User: How can a small protein grip a patch of loops where tryptophans sit among charged and polar side chains? The target is a lectin from Coccinia grandis.

Target sequence: LNQEKLSSTHFLLFPRAATLTWSDDTRYWSWNPVDFCGYQLEEAQLSRVSWFDCRWTVNTTDLKTNVWYNVFLKVQMGSGASGWNTPLNLELEMPNGSKQASQVVLNDRPRDVWFKLQMGNLMVSDSETCGALRMSLYNHQTNWKMGATLGPLALEA

Starting minibinder: MELPYVTPEEIERIKEVLKKFYGADNAEVIQESKKEDYIVVLGKIGDKLYMHKIDKKTFEIDPGKRLN

Predicted starting complex, target first:
């Protein structure tokens, strides 16, 4: 169970719902069980990767129409986190191809606390907003990134 | 005995496979993962990055994909 609808206005996608490159190799990623509202879900804990790439797809038919959703990812930087001094790319792509894109540098974020990375916002209002919504989090520079943990991606009205 | 991870000897062989495939003098293996039947390889040739699957036993390489 990788996708949770907590209410008509709240969706959570835990990392098993993502395409997370290298995620089946325990040298790079490990999976921490969590109990979330009685559901047995998992966080993705990074040991190290060079190619950091995490992608989600949601069909907008799963979302309520004419409601603004705020989209964010919960992330925790571990005490040993390193390699995050170059920009991390965040993208939200609407079904019609329009894209919200931003960059963030995580190297100086507080350690051992969860924080939110804002990925964008959207409303499902017409045929141009119907279909596959794509969200991406990536850094493809070849330096090694270490020690971050990915929690849920939230679509919250 | 097959090890669950890519050995240094396998890395060197993969570099030779990439060099031959691209006609290049140098190749780097940036990141790799050994799967059931193949090795997934992120390779670098000059400033170009490629993702390939390489057969674990024969070291035959698939067509791959350029990433940048």
């Amino acid at each position: 169970l990788n996708q949770e609808k907590l209410s008509s206005t709240h969706f959570l996608l835990f990392p098993r719902a993502a395409t997370l490159t290298w995620s089946d190799d325990t040298r790079y990623w490990s999976w921490n069980p969590v109990d979330f509202c009685g559901y047995q879900l998992e966080e993705a804990q990074l040991s190290r990767v060079s190619w950091f790439d995490c992608r989600w797809t949601v069909n907008t038919t799963d979302l309520k129409t004419n409601v603004w959703y705020n989209v964010f990812l919960k992330v925790q930087m571990g005490s040993g986190a390193s390699g995050w001094n170059t920009p991390l790319n965040l993208e939200l792509e609407m079904p019609n191809g329009s894209k919200q894109a931003s960059q963030v540098v995580l190297n100086d974020r507080p350690r051992d606390v969860w924080f939110k990375l804002q990925m964008g916002n959207l409303m499902v209002s017409d045929s141009e907003t119907c279909g596959a919504l794509r969200m991406s989090l990536y850094n493809h520079q070849t330096n090694w990134k270490m020690g971050a943990t990915l929690g849920p991606l939230a679509l919250e009205a | 005995m097959e090890l669950p991870y890519v050995t240094p000897e396998e890395i060197e062989r993969i570099k030779e496979v990439l060099k031959k495939f691209y006609g290049a003098d140098n190749a780097e293996v940036i990141q790799e993962s050994k799967k059931e039947d193949y090795i997934v390889v992120l390779g670098k040739i000059g400033d170009k990055l490629y993702m390939h699957k390489i057969d674990k036993k024969t070291f035959e390489i698939d067509p791959g994909k350029r990433l940048n």

Model: It has to cover aromatic surface while compensating polar groups for the water they lose. All structures and binding outcomes here are computed rather than measured.

User: The binder's Phe21, in the first helix, has no steady target contact. Tighter or looser binding after Phe21 to Lys?

Model: Slightly tighter, as predicted, so this mutant becomes the running best. Lysine makes no lasting contact either, leaving the gain unexplained.

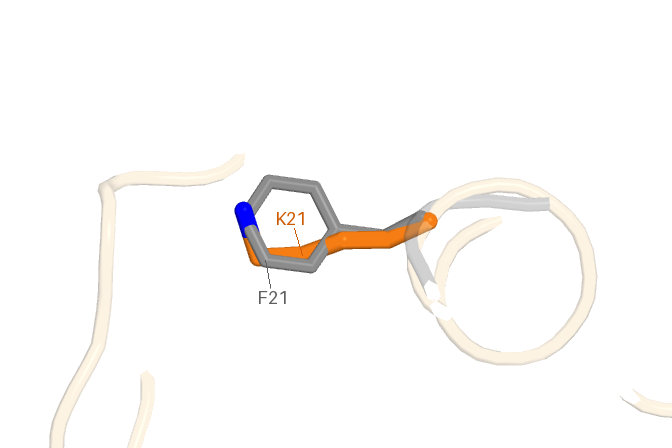
Phe21 to Lys, with the old side chain gray and the new one orange; target residues, blue elsewhere, are too distant to draw. Each close-up shows one of several predicted models, with close polar atoms joined by dashes; the discussion ignores those that don't recur across predictions.

User: Binder loop residue Leu67 rests against the target's Trp51. Does Leu67 to Ile make association less stable?

Model: No, predicted stability is about the same, and leucine stays. Isoleucine also meets Trp51, suggesting that either branched hydrocarbon suits this ring.

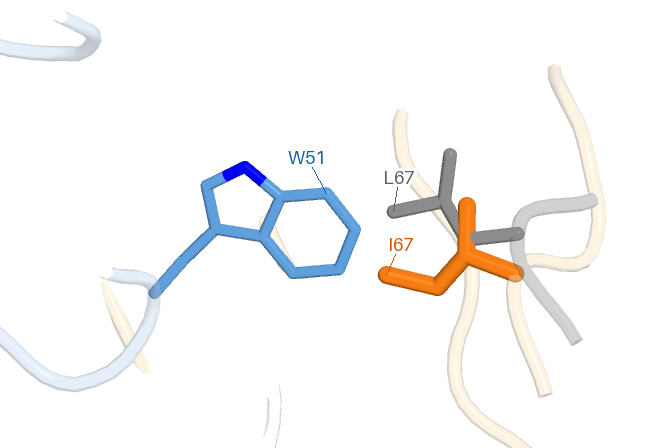
Leu67 to Ile beside target Trp51.

User: Lys35, in a binder loop, forms a salt bridge with target Asp24. Does the Lys35 to His mutant bind more tightly than the running best?

Model: No, modelled binding is essentially unchanged, so lysine remains. Histidine hydrogen-bonds to Asp24, which may compensate for the lost bridge.

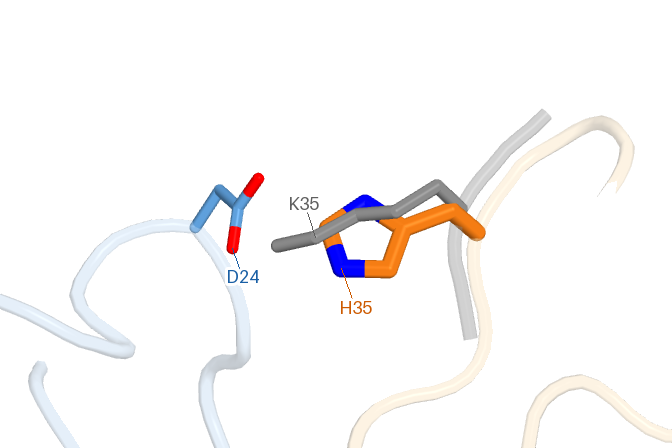
Lys35 to His beside target Asp24.

User: Gln31, on the binder's first strand, nestles against target Trp22, Tyr28, Val49 and Trp144, hydrogen-bonding to Trp22 and the backbone of Ser50 and Trp51. Tighter or looser after Gln31 to Trp?

Model: Far looser in the prediction, with no dependable placement of the binder. The bulky indole probably cannot fit this pocket or reproduce the amide's hydrogen bonds.

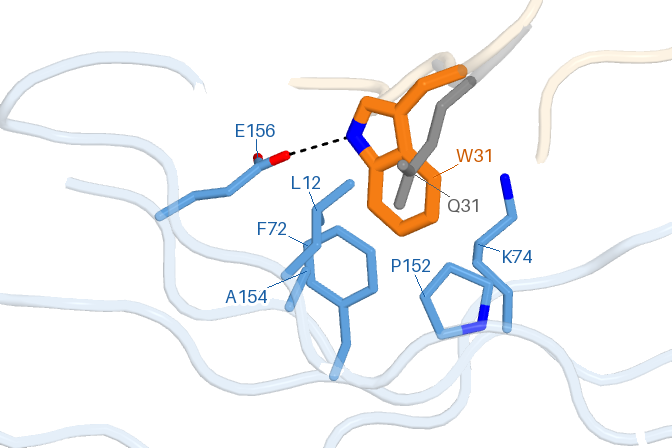
Gln31 to Trp, with the old binder overlaid on the new pose near target Leu12, Phe72 and Lys74.

User: The binder's neighboring Glu32 hydrogen-bonds through its backbone to target Arg27 and Tyr28, and forms a salt bridge with Arg27. Does Glu32 to Gln destabilize association?

Model: Yes, computed association is less stable, so glutamate stays. The backbone bonds survive, but the bridge becomes a hydrogen bond, and binder Ile30 and Leu42 lose their packing. Arg27 seems to prefer a charged partner.

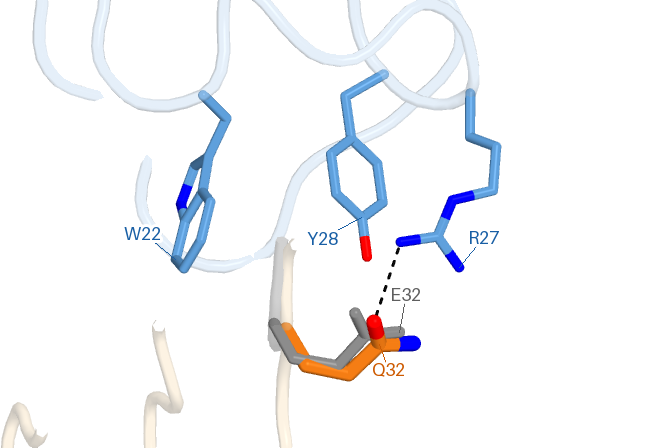
Glu32 to Gln with target Trp22, Arg27 and Tyr28.

User: Leu49, on the binder's third strand, touches target Thr142, while Leu67 touches target Trp51. Do Leu49 to Tyr and Leu67 to Tyr together tighten binding?

Model: No; predicted binding is much weaker, and the pose is uncertain. The larger rings may crowd the interface, though neither substitution can be blamed individually.

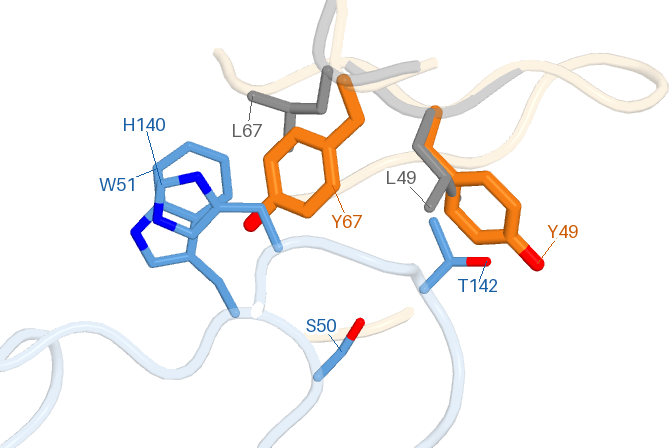
Leu49 to Tyr and Leu67 to Tyr, with the old binder overlaid on the new pose near target Trp51 and Thr142.

User: Leu42, on the binder's second strand, lies against target Trp22 and Trp51. Tighter or looser after Leu42 to Ile?

Model: Slightly tighter by prediction, and the substitution is carried forward. Isoleucine touches both rings and perhaps fits them better. The contacts alone don't explain the gain, since binder Ser33 and Met51 lose some packing.

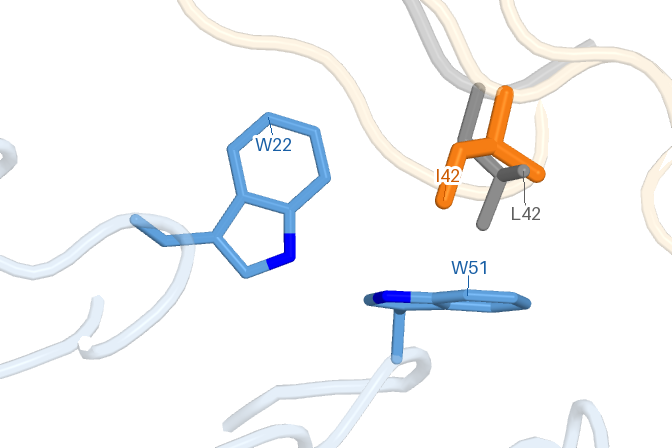
Leu42 to Ile with target Trp22 and Trp51.

User: Binder Gln31 still bonds to the target backbone in its pocket. Does Gln31 to Glu make association less stable?

Model: Yes, far less stable in the model, and no reliable pose emerges. Glutamate has a similar shape, but its side chain cannot donate hydrogen bonds, and burying its charge is probably costly.

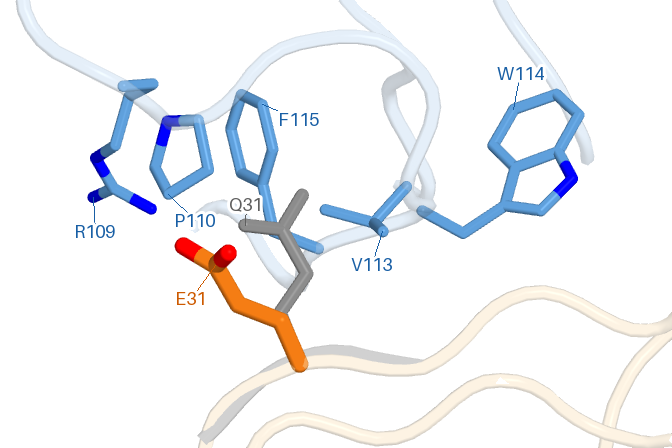
Gln31 to Glu, with the old binder overlaid on the new pose near target Arg109, Trp114 and Phe115.

User: The binder's Pro4, in a loop, lacks steady target contact, and its second-strand Val40 touches target Trp22. With Pro4 to Glu and Val40 to Glu, is binding tighter than in the running best?

Model: Yes, it is predicted to be tighter, and both substitutions are kept. Glu4 finds no steady partner, while Glu40 touches Trp22 and hydrogen-bonds to it. Binder Gln31 loses its bond to that ring, and binder Met51 regains contact with it. The carboxylate plausibly suits the indole NH, but this mutant cannot separate the two effects.

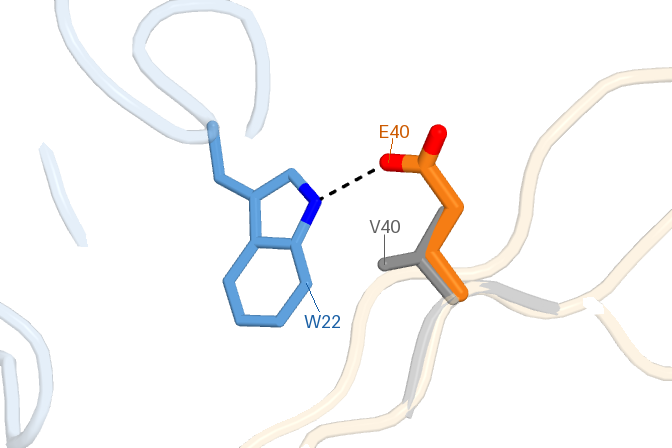
Val40 to Glu beside target Trp22.

User: Binder Gln31 retains its bonds to the backbone of target Ser50 and Trp51. Tighter or looser after Gln31 to Asp?

Model: Much looser is the prediction, without a trustworthy pose. Aspartate is charged and probably too short to reach that backbone.

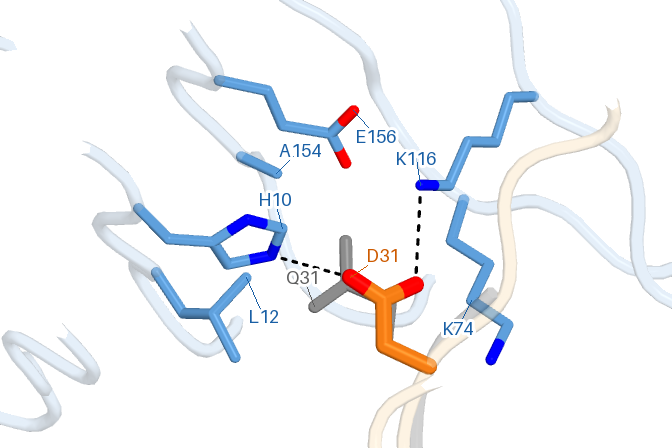
Gln31 to Asp, with the old binder overlaid on the new pose near target His10, Lys74 and Lys116.

User: The same glutamine also presses against target Trp22, Tyr28 and Trp144. Does Gln31 to Gly destabilize the complex?

Model: Yes, computed stability falls sharply, and the binder's position is unresolved. Glycine adds neither bulk nor charge, so glutamine's own contacts appear to matter, although extra strand flexibility may contribute.

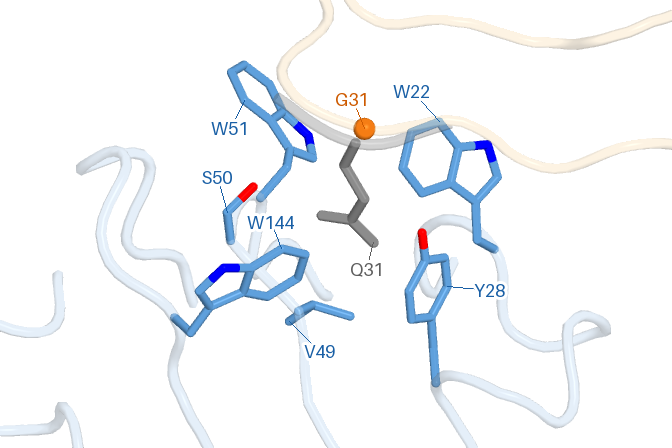
Gln31 to Gly among target Trp22, Tyr28, Ser50, Trp51 and Trp144.

User: Binder Glu40 bonds to target Trp22, and Ile42 touches target Trp22 and Trp51. Does a mutant with Glu40 to Val and Ile42 to Leu bind more tightly?

Model: No; expected binding is far weaker. Both restored residues keep their ring contacts and binder Gln31 regains its Trp22 bond, but the Glu40 bond disappears, as does one from binder Tyr5 to target Thr26. Glu4 is still present, so it seems insufficient to sustain the earlier gain.

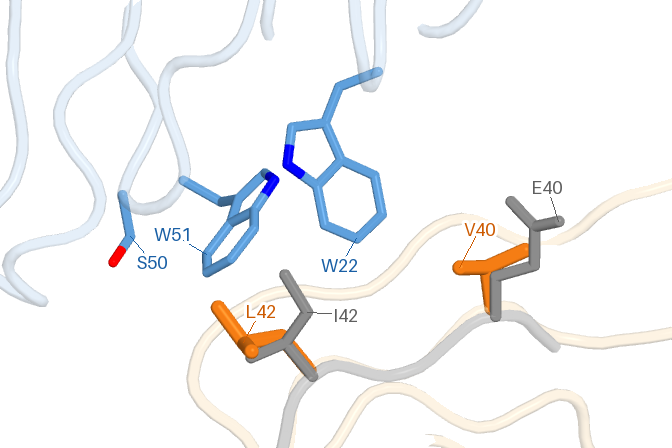
Glu40 to Val and Ile42 to Leu with target Trp22, Ser50 and Trp51.

User: Binder Gln31 fills its pocket, with Ile42 against the nearby target tryptophans. Tighter or looser after Gln31 to Trp plus Ile42 to Val?

Model: Far looser, as modelled. The binder adopts a different pose, with Trp31 against target residues including Leu12, Phe72 and Lys74, and Val42 against target Leu6. The earlier result for Trp31 alone suggests it could account for the loss.

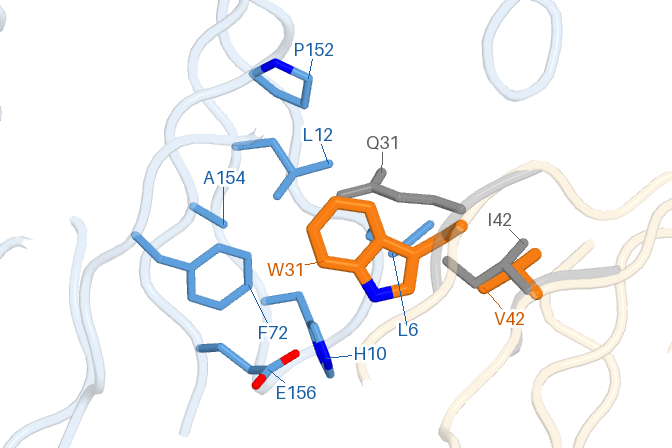
Gln31 to Trp and Ile42 to Val, with the old binder overlaid on the new pose near target Leu6, Leu12 and Phe72.

User: In the running best, Gln31 bonds to the target backbone but no longer to target Trp22. Does Gln31 to Glu lower stability in this setting?

Model: Yes, predicted stability again drops greatly, with no convincing pose. The pocket apparently still needs a neutral amide.

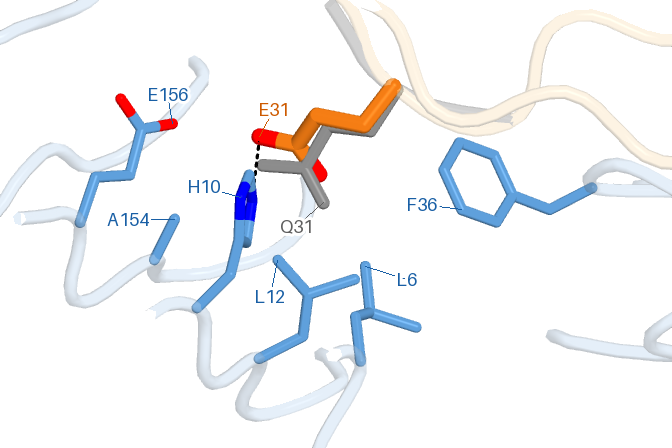
Gln31 to Glu, with the old binder overlaid on the new pose near target Leu6, His10 and Phe36.

User: On the binder's first strand, Ile30 touches target Thr142 and Glu32 pairs with target Arg27. Do Ile30 to Val and Glu32 to Trp give tighter binding?

Model: No; computed binding is much weaker, and the arrangement is uncertain. Losing the salt bridge may contribute, as with Gln32, but neither substitution is isolated here.

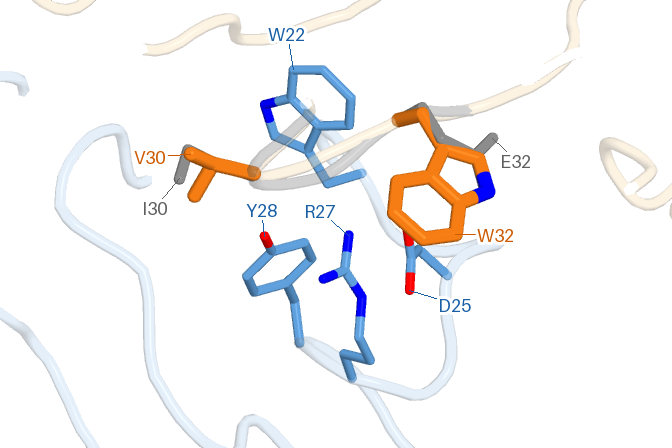
Ile30 to Val and Glu32 to Trp, with the old binder overlaid on the new pose near target Trp22, Arg27 and Tyr28.

User: Binder Glu40 and Ile42 both cover target Trp22. Tighter or looser after Glu40 to Leu with Ile42 to Leu?

Model: Much looser, according to the prediction. Both leucines touch Trp22, but Leu40 cannot hydrogen-bond to it, and binder Tyr5 loses its bond to target Thr26. A larger hydrocarbon seems no replacement for glutamate, though Leu42 may share the blame.

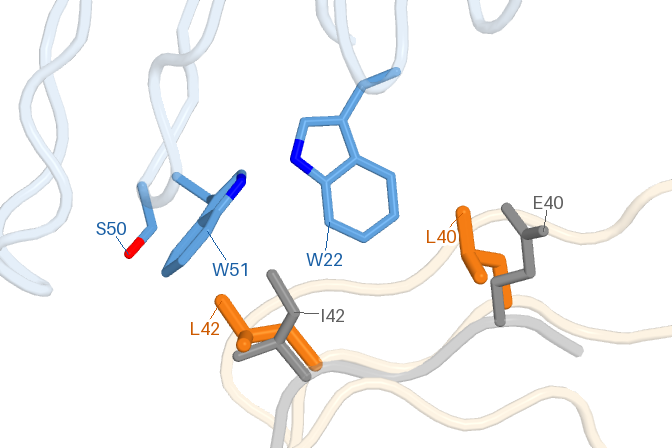
Glu40 to Leu and Ile42 to Leu with target Trp22, Ser50 and Trp51.

User: Binder loop residue Leu3 leans on target Asp25 and Thr26, while Gln31 occupies its pocket. Do Leu3 to Arg and Gln31 to Gly make association less stable?

Model: Yes, modelled association is far less stable, with no credible pose. Gly31 is already damaging alone, so arginine's effect is unclear.

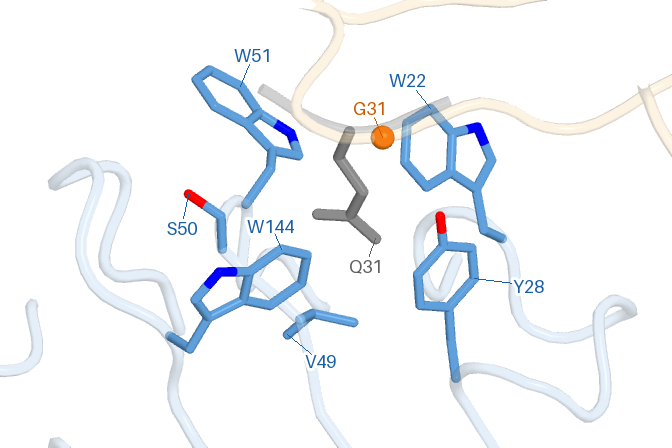
Gln31 to Gly with target Trp22, Tyr28, Val49 and Trp144.

User: Which design is best overall?

Model: The one carrying Pro4 to Glu, Phe21 to Lys, Val40 to Glu and Leu42 to Ile. Its predicted binding is far better than the starting design's, with moderate confidence in the interface.

Final sequence: MELEYVTPEEIERIKEVLKKKYGADNAEVIQESKKEDYIEVIGKIGDKLYMHKIDKKTFEIDPGKRLN

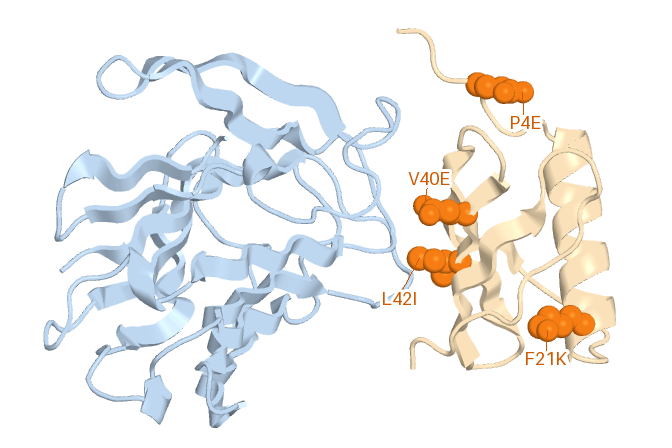
The final complex, with the target pale blue, the binder pale orange and the substituted side chains as orange spheres.

User: What does this target want from a binder?

Model: Above all, the predictions favor binder Gln31, a neutral amide reaching among aromatic rings to the backbone of target Ser50 and Trp51. Beside it, they favor negatively charged Glu32 facing target Arg27. On the second strand, they prefer Glu40 with Ile42, combining a hydrogen bond to target Trp22 with hydrocarbon against that ring and target Trp51.

The periphery looks more tolerant: binder position 35 accepts lysine or histidine, and position 67 leucine or isoleucine. The predictions argue against bulk, negative charge or a missing side chain at 31, neutralizing 32, pairing a hydrocarbon at 40 with Leu42, and placing tyrosines at both 49 and 67.